How does a binder grip the exposed edge of a β-strand? Backbone hydrogen bonds are available there, but water can make them too, so the side chains must also suit the surrounding patchwork of charged and oily groups. That is the problem a nanobody faces on thioredoxin domain-containing protein 17 from Lymnaeoidea.

The target: MNMVRTISVHGYEALTKALSGIQGSVYILFSGSQDEYGVSWCPDCVKAEPVINKNLEKAPSDATFIHCHVGDRNYWKKQDNEFRKDPKFLVKCVPTLLKFGSPQRLEEEQLFKDDLIQMMFEED

The starting nanobody: QVQLVESGGGLVQAGGSLRLSCAASGFTVSGNDAHWYRQAPGKEREWVAAIYGSKGVTHYADSVKGRFTISRDNAKNTVYLQMNSLKPEDTAVYYCNVLALVEPGIYEAYWGQGTQVTVSS

Backbone model:
């Protein structure tokens, strides 16, 4: 049983490198990073992840899903960090799920709602 | 080339035990995050257990905590799910998932084909 191509990237440089080789629709989830014990500093990211994951099968068949771990909380709190500044992303909060190259995005508690995630994946 | 192959499923009576295996080729499981998921007919796929990083920190869904144990054997390049005190509601296809390092800071998710577990009452 095939799943949507899923890539996990850690940090801004890894994200930009991963994006340079991808064709088709790209969806990016921005989350707080986990520590060496697998514990995330972002409780809403932990809550959103299973909801997003169960809906990935509704994404276009040529889509790539990228789970981007933005860094630790200290890095994220810096208002001039690369994810907040880059015009391609302009991430204001985590979790954020966006369709790359499109104004479509879902933020924070919107990502607890199956129907919103499904609508985003089902829009061409 | 990366491949994950699950095995160890089967039919077992309630209260019984099974050990699922997820053998990896094309990369090493050491240091990579691994998960088990399951999907019962007509239901959504649900997360079951995870083993994180080189330290091997484990996490479990509430429904299996205390009954299931995820582990990995780096020498055999295999991830395991030991399932004890099995219940009919554990009946599902079980899938292994590993995040394999492909570039510095970039991991690609790979899935096995699944193995059927059926628990009779």
């Amino acid at each position: 049983m095939n799943m949507v191509r899923t890539i996990s990237v850690h940090g801004y440089e890894a994200l930009t490198k991963a994006l340079s080789g991808i064709q088709g629709s790209v969806y990016i989830l921005f989350s707080g990073s986990q520590d060496e014990y697998g514990v995330s500093w972002c409780p809403d990211c932990v809550k959103a992840e299973p909801v997003i994951n169960k809906n990935l099968e509704k994404a276009p068949s040529d889509a790539t899903f990228i789970h981007c771990h933005v860094g630790d909380r200290n890095y994220w709190k810096k208002q001039d960090n690369e994810f907040r500044k880059d015009p391609k992303f302009l991430v204001k909060c985590v979790p954020t799920l966006l369709k790359f190259g499109s104004p479509q995005r879902l933020e924070e508690e919107q990502l607890f709602k199956d129907d919103l995630i499904q609508m985003m994946f089902e829009e061409d | 080339q990366v491949q994950l192959v699950e095995s160890g499923g089967g039919l077992v009576q309630a209260g019984g035990s099974l050990r699922l295996s997820c053998a990896a080729s094309g990369f090493t499981v050491s240091g990579n995050d691994a998960h088990w998921y399951r999907q019962a007919p007509g239901k959504e796929r649900e997360w079951v257990a995870a083993i994180y990083g080189s330290k091997g920190v484990t996490h479990y869904a509430d429904s299996v905590k205390g009954r299931f144990t995820i582990s990995r054997d780096n020498a055999k390049n295999t991830v395991y799910l030991q399932m004890n005190s099995l219940k009919p509601e554990d009946t599902a296809v079980y899938y292994c998932n590993v995040l394999a390092l492909v570039e510095p800071g970039i991991y690609e998710a790979y899935w096995g084909q699944g193995t059927q577990v059926t628990v009779s009452s």

Residues are numbered sequentially along each chain, without an antibody numbering scheme. All structures and outcomes here are computed predictions, not laboratory measurements.

At the start, the binder's CDR3 runs along the target strand from T6 to H10 and reaches the helix carrying K17. CDR2 meets the target loop around Y37, and the framework touches the target's M3 and K54. Each variant is compared with the parent, the best design so far.

As far as predicted binding goes, K55->R in CDR2 is neutral. The lysine packs against the target's E36 and Y37 and forms a salt bridge with E36. Arginine keeps the bridge but not the packing, so either positive side chain seems to serve. The parent stays.

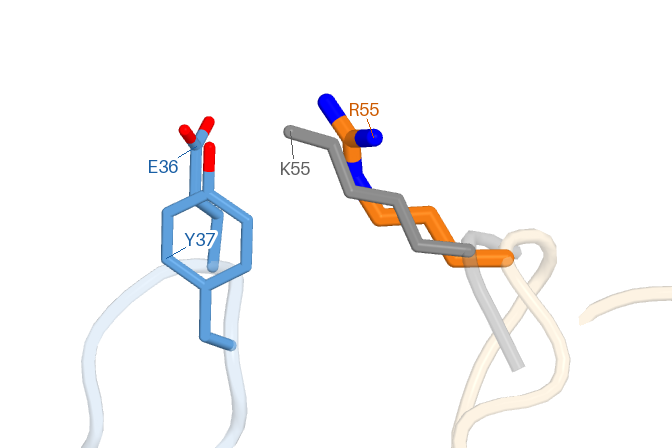
K55->R beside the target's E36 and Y37, with the old side chain gray, the new one orange and target residues blue. Here and below, any dashes link polar atoms that lie close in one sampled model; the discussion ignores those that don't recur across predictions.

The next change is Y107->I + E108->I in CDR3, and the modelled hold is far looser. Position 107 keeps its backbone hydrogen bond to the target's S8 but no longer lies against H10. Position 108 trades a salt bridge with the target's R5 for packing on I7. Binder V57 and A109 also lose their packing on Y37 and T6. Isoleucine generally suits strands, but that appears insufficient here.

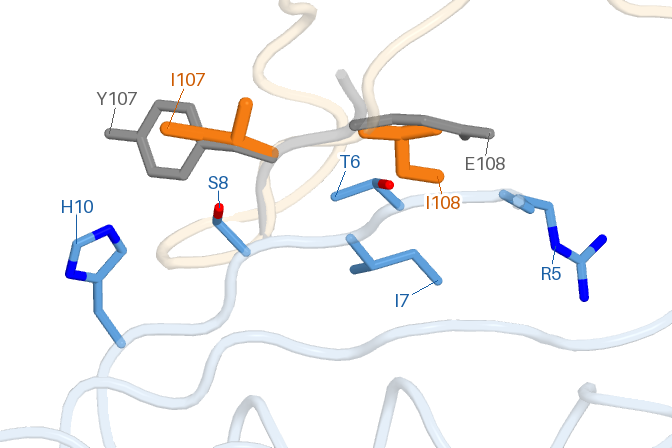
Y107->I + E108->I with target residues R5, T6, I7, S8 and H10.

With G105->A + Y107->L, the binder likely ranks far below the parent. These CDR3 positions normally make backbone hydrogen bonds to the target's H10 and S8. The variant has no reliable predicted placement, so contacts cannot tell us which substitution matters.

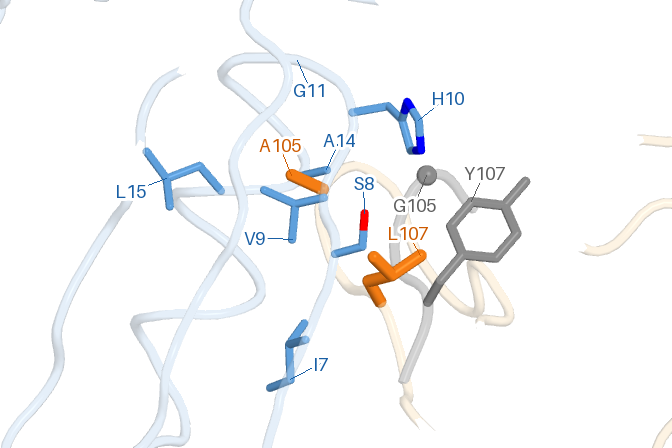
G105->A + Y107->L laid onto the parent's pose, near the target's S8, V9, H10 and A14.

Under K55->R + Y107->I, the interface is expected to become much weaker. Again the binder finds no convincing position. Because K55->R alone is neutral on this parent, suspicion falls on losing the tyrosine, whose flat ring can cover the target's H10 in a way that isoleucine cannot.

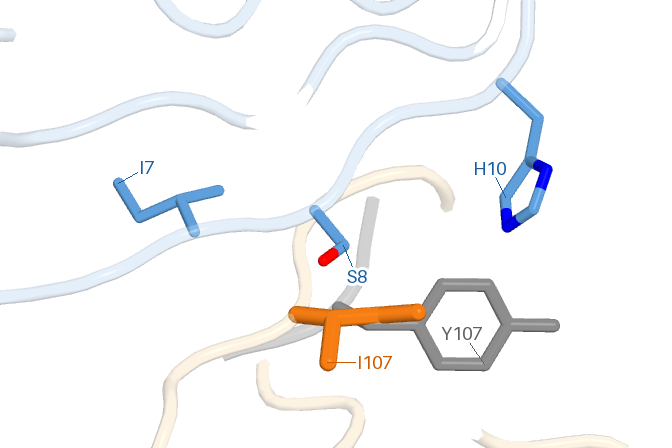
Y107->I with target residues I7, S8 and H10.

In simulations of the complex, the CDR2 variant H59->I is predicted to bind less favorably than the parent. Histidine hydrogen-bonds to the backbone of the target's Y37. Isoleucine has no polar side-chain atoms to do that job and makes no lasting contact, which plausibly explains the decline.

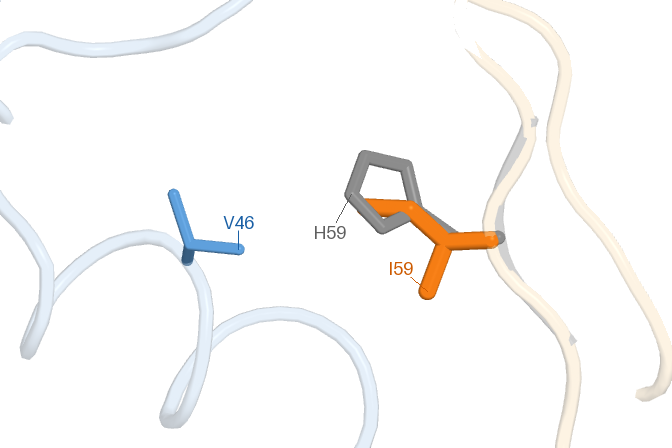
H59->I near the target's V46, with the old binder laid onto the new pose.

Under Y52->R + G105->N, predicted affinity goes up. In CDR2, the tyrosine rests on the target's G38, whereas arginine only grazes Q34 and G38. In CDR3, asparagine preserves the backbone bond to H10 and adds packing against it, which glycine has no side chain to supply. That may help, though neither substitution is tested alone. This variant becomes the parent.

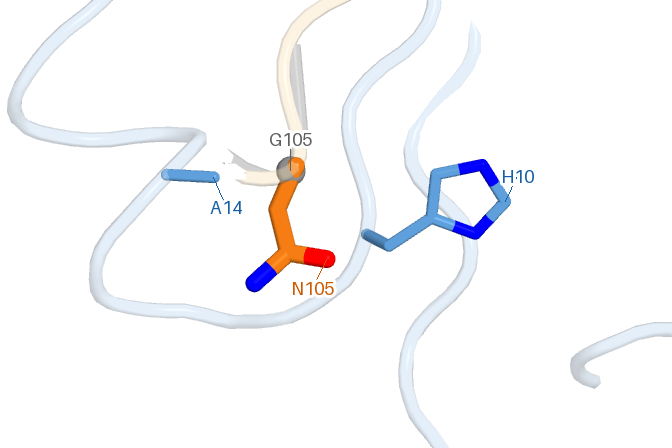
G105->N with target residues H10 and A14.

For predicted binding, A109->R in CDR3 is neutral. Like alanine, arginine packs on the target's T6 and bonds to it backbone to backbone. Elsewhere, binder L99 gains contact with S8 while binder K55 loses its salt bridge to E36. There seems to be room for a long side chain, but the parent is unchanged.

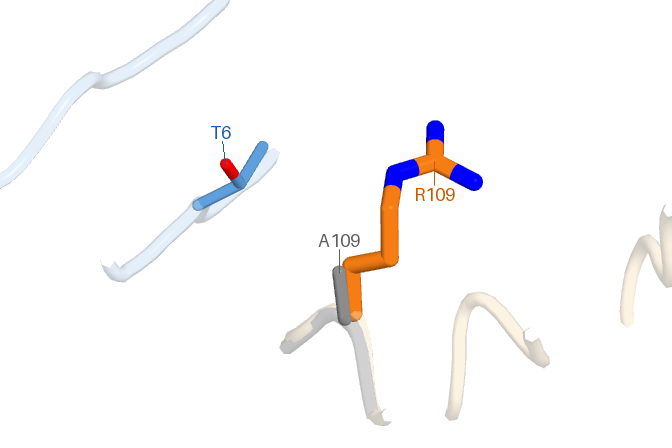
A109->R beside the target's T6.

Then comes E108->Y, with a far looser hold in the model. Tyrosine hydrogen-bonds to the target's R5 and packs on I7, but the salt bridge to R5 is gone. As with isoleucine here, touching I7 apparently cannot replace a negative charge facing that arginine.

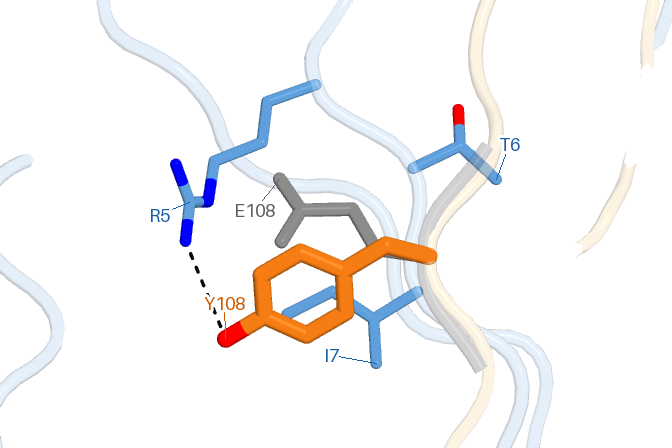
E108->Y with target residues R5, T6 and I7.

With I106->N, the binder is predicted to rank far below the parent. This CDR3 isoleucine nestles between strand and helix, against the target's V9, A14, K17 and A18. Asparagine leaves the binding pose uncertain, probably because a polar amide is a poor match for that largely nonpolar hollow.

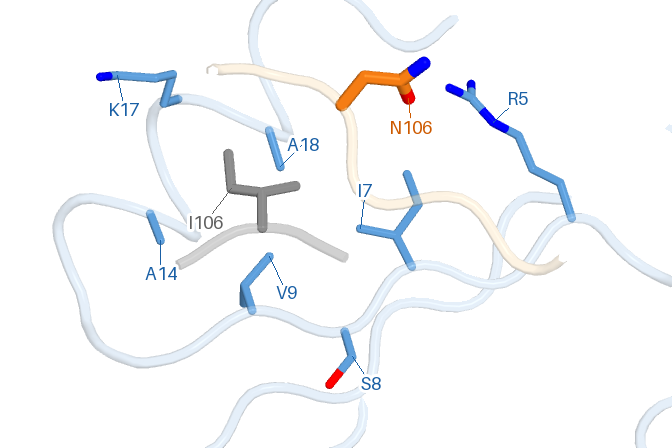
I106->N laid onto the parent's pose, near the target's I7, V9, A14, K17 and A18.

Under N105->I, the computed interface becomes much weaker. The parent's asparagine both packs on the target's H10 and bonds to its backbone, while the variant has no dependable pose. Glycine and asparagine readily adopt turn geometries that β-branched isoleucine resists, so loop shape may be the cause.

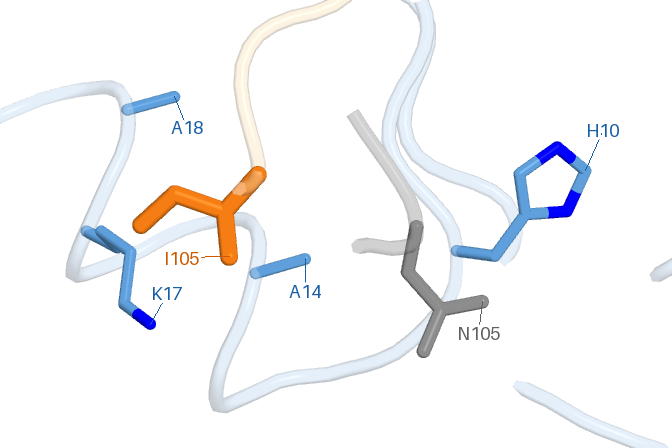
N105->I laid onto the parent's pose, with target residues H10, A14, K17 and A18.

In simulations, Y107->T + E108->I is predicted to bind less favorably than the parent. Threonine retains the backbone bond to the target's S8 without covering H10, and isoleucine again exchanges the R5 salt bridge for contact with I7. In CDR2, K55 loses its bridge to E36 and V57 its packing on Y37. Strand pairing alone seems not to be enough.

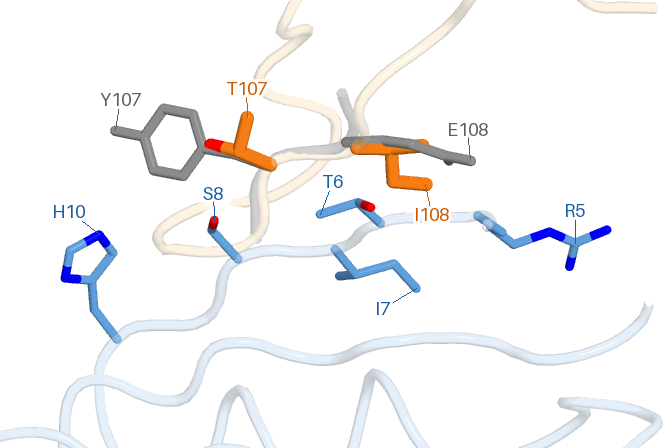
Y107->T + E108->I with target residues R5, T6, I7, S8 and H10.

Under V57->L in CDR2, affinity is predicted to rise. Both side chains pack on the target's Y37, but the neighboring contacts change. Binder R52 gains a salt bridge with E49, and binder S54 and K55 form backbone hydrogen bonds with E36, although K55 gives up its salt bridge. The longer leucine may seat the whole loop better. This is the new parent.

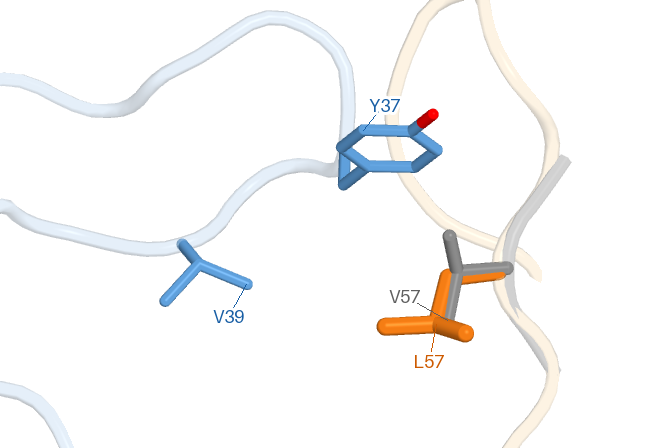
V57->L with the target's Y37 and V39, the old binder laid onto the new pose.

As far as modelled binding goes, R52->Y + Y107->I is detrimental. Restoring tyrosine at 52 removes the bridge to the target's E49 and leaves no stable contact there. I107 keeps the S8 backbone bond but loses the H10 packing, and CDR2's backbone bonds to E36 vanish. A potentially repulsive approach of framework E44 to the target's E57 also disappears, evidently without compensating. Either substitution could contribute.

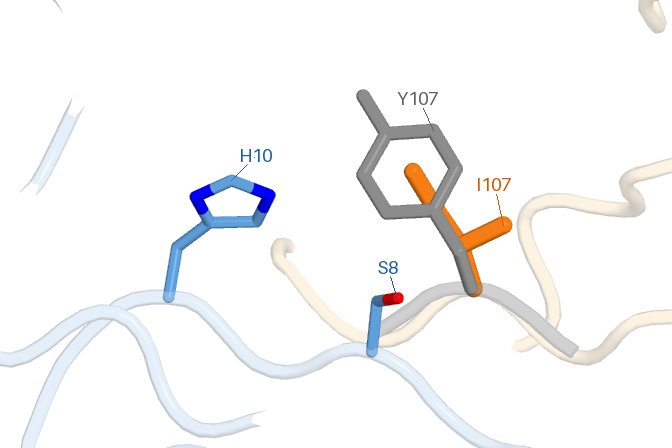
Y107->I with target residues S8 and H10.

Next is S54->T + A109->R, and the predicted hold is tighter. T54 in CDR2 keeps the backbone bond to the target's E36, R109 keeps its bond and packing with T6, and binder L99 again meets S8. A109->R was neutral on an earlier parent, so the gain could come from threonine, the combination or the changed background. The contacts do not decide it. Both substitutions are carried forward.

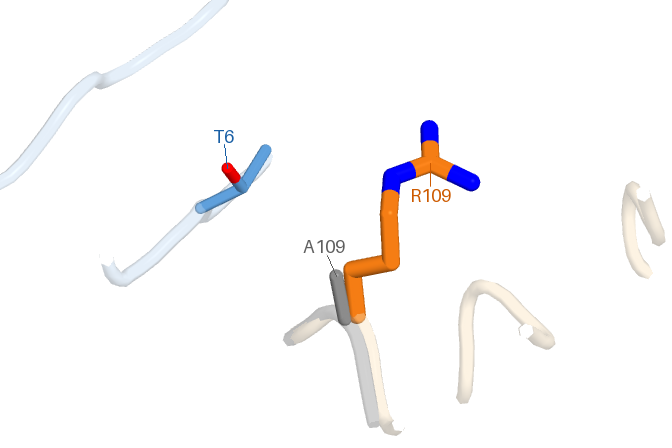
A109->R against the target's T6.

With L99->W + Y107->L in CDR3, the binder likely ranks far below the parent. It docks differently, with both positions leaving the strand at S8 and H10. W99 now lies against the target's R105 and E107, and binder L107 against the target's P103 and R105. Added bulk, the missing tyrosine or both may disfavor the original fit.

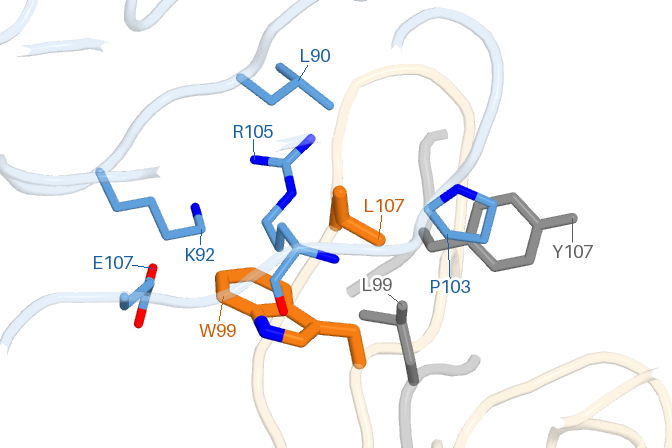
L99->W + Y107->L near the target's P103, R105 and E107, with the old binder laid onto the new pose.

The best design overall carries Y52->R + S54->T + V57->L + G105->N + A109->R. It is predicted to bind far better than the starting nanobody, with a confidently modelled interface.

Its sequence: QVQLVESGGGLVQAGGSLRLSCAASGFTVSGNDAHWYRQAPGKEREWVAAIRGTKGLTHYADSVKGRFTISRDNAKNTVYLQMNSLKPEDTAVYYCNVLALVEPNIYERYWGQGTQVTVSS

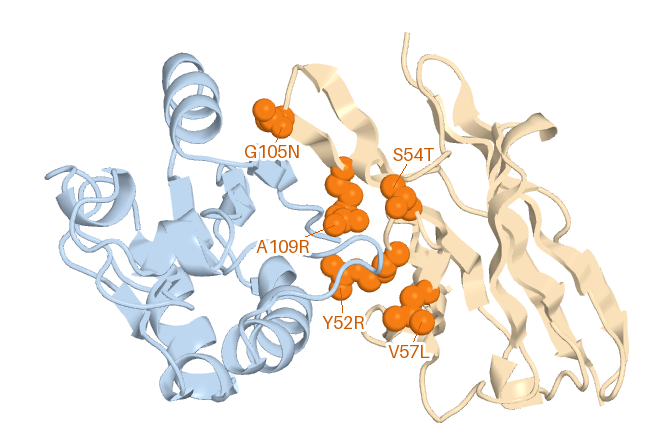
The final complex, with the target pale blue, the binder pale orange and side chains that differ from the start as orange spheres.

The predictions favor a CDR3 that pairs its backbone with the target's T6, S8 and H10 and matches the chemistry alongside. That means hydrophobic isoleucine at binder position 106 for the hollow by V9 and A14, tyrosine at 107 over H10, and glutamate at 108 facing R5. Position 105 appears to need a turn-friendly residue such as asparagine, while 109 accepts alanine or arginine. Binder E103 pairs with the target's K17, though it is never varied.

In CDR2, they favor leucine at 57 against the target's Y37, arginine at 52 within reach of E49, and backbone bonds from 54 and 55 to E36. Histidine is preferred to isoleucine at 59, although its early hydrogen bond is not among the final contacts.

The models argue against a polar residue at 106, isoleucine at 105 and removing the charge at 108. Every variant that replaces Y107 also fares worse, though always with a second substitution present. Keeping the backbone paired appears to pay off only when the side chains fit too.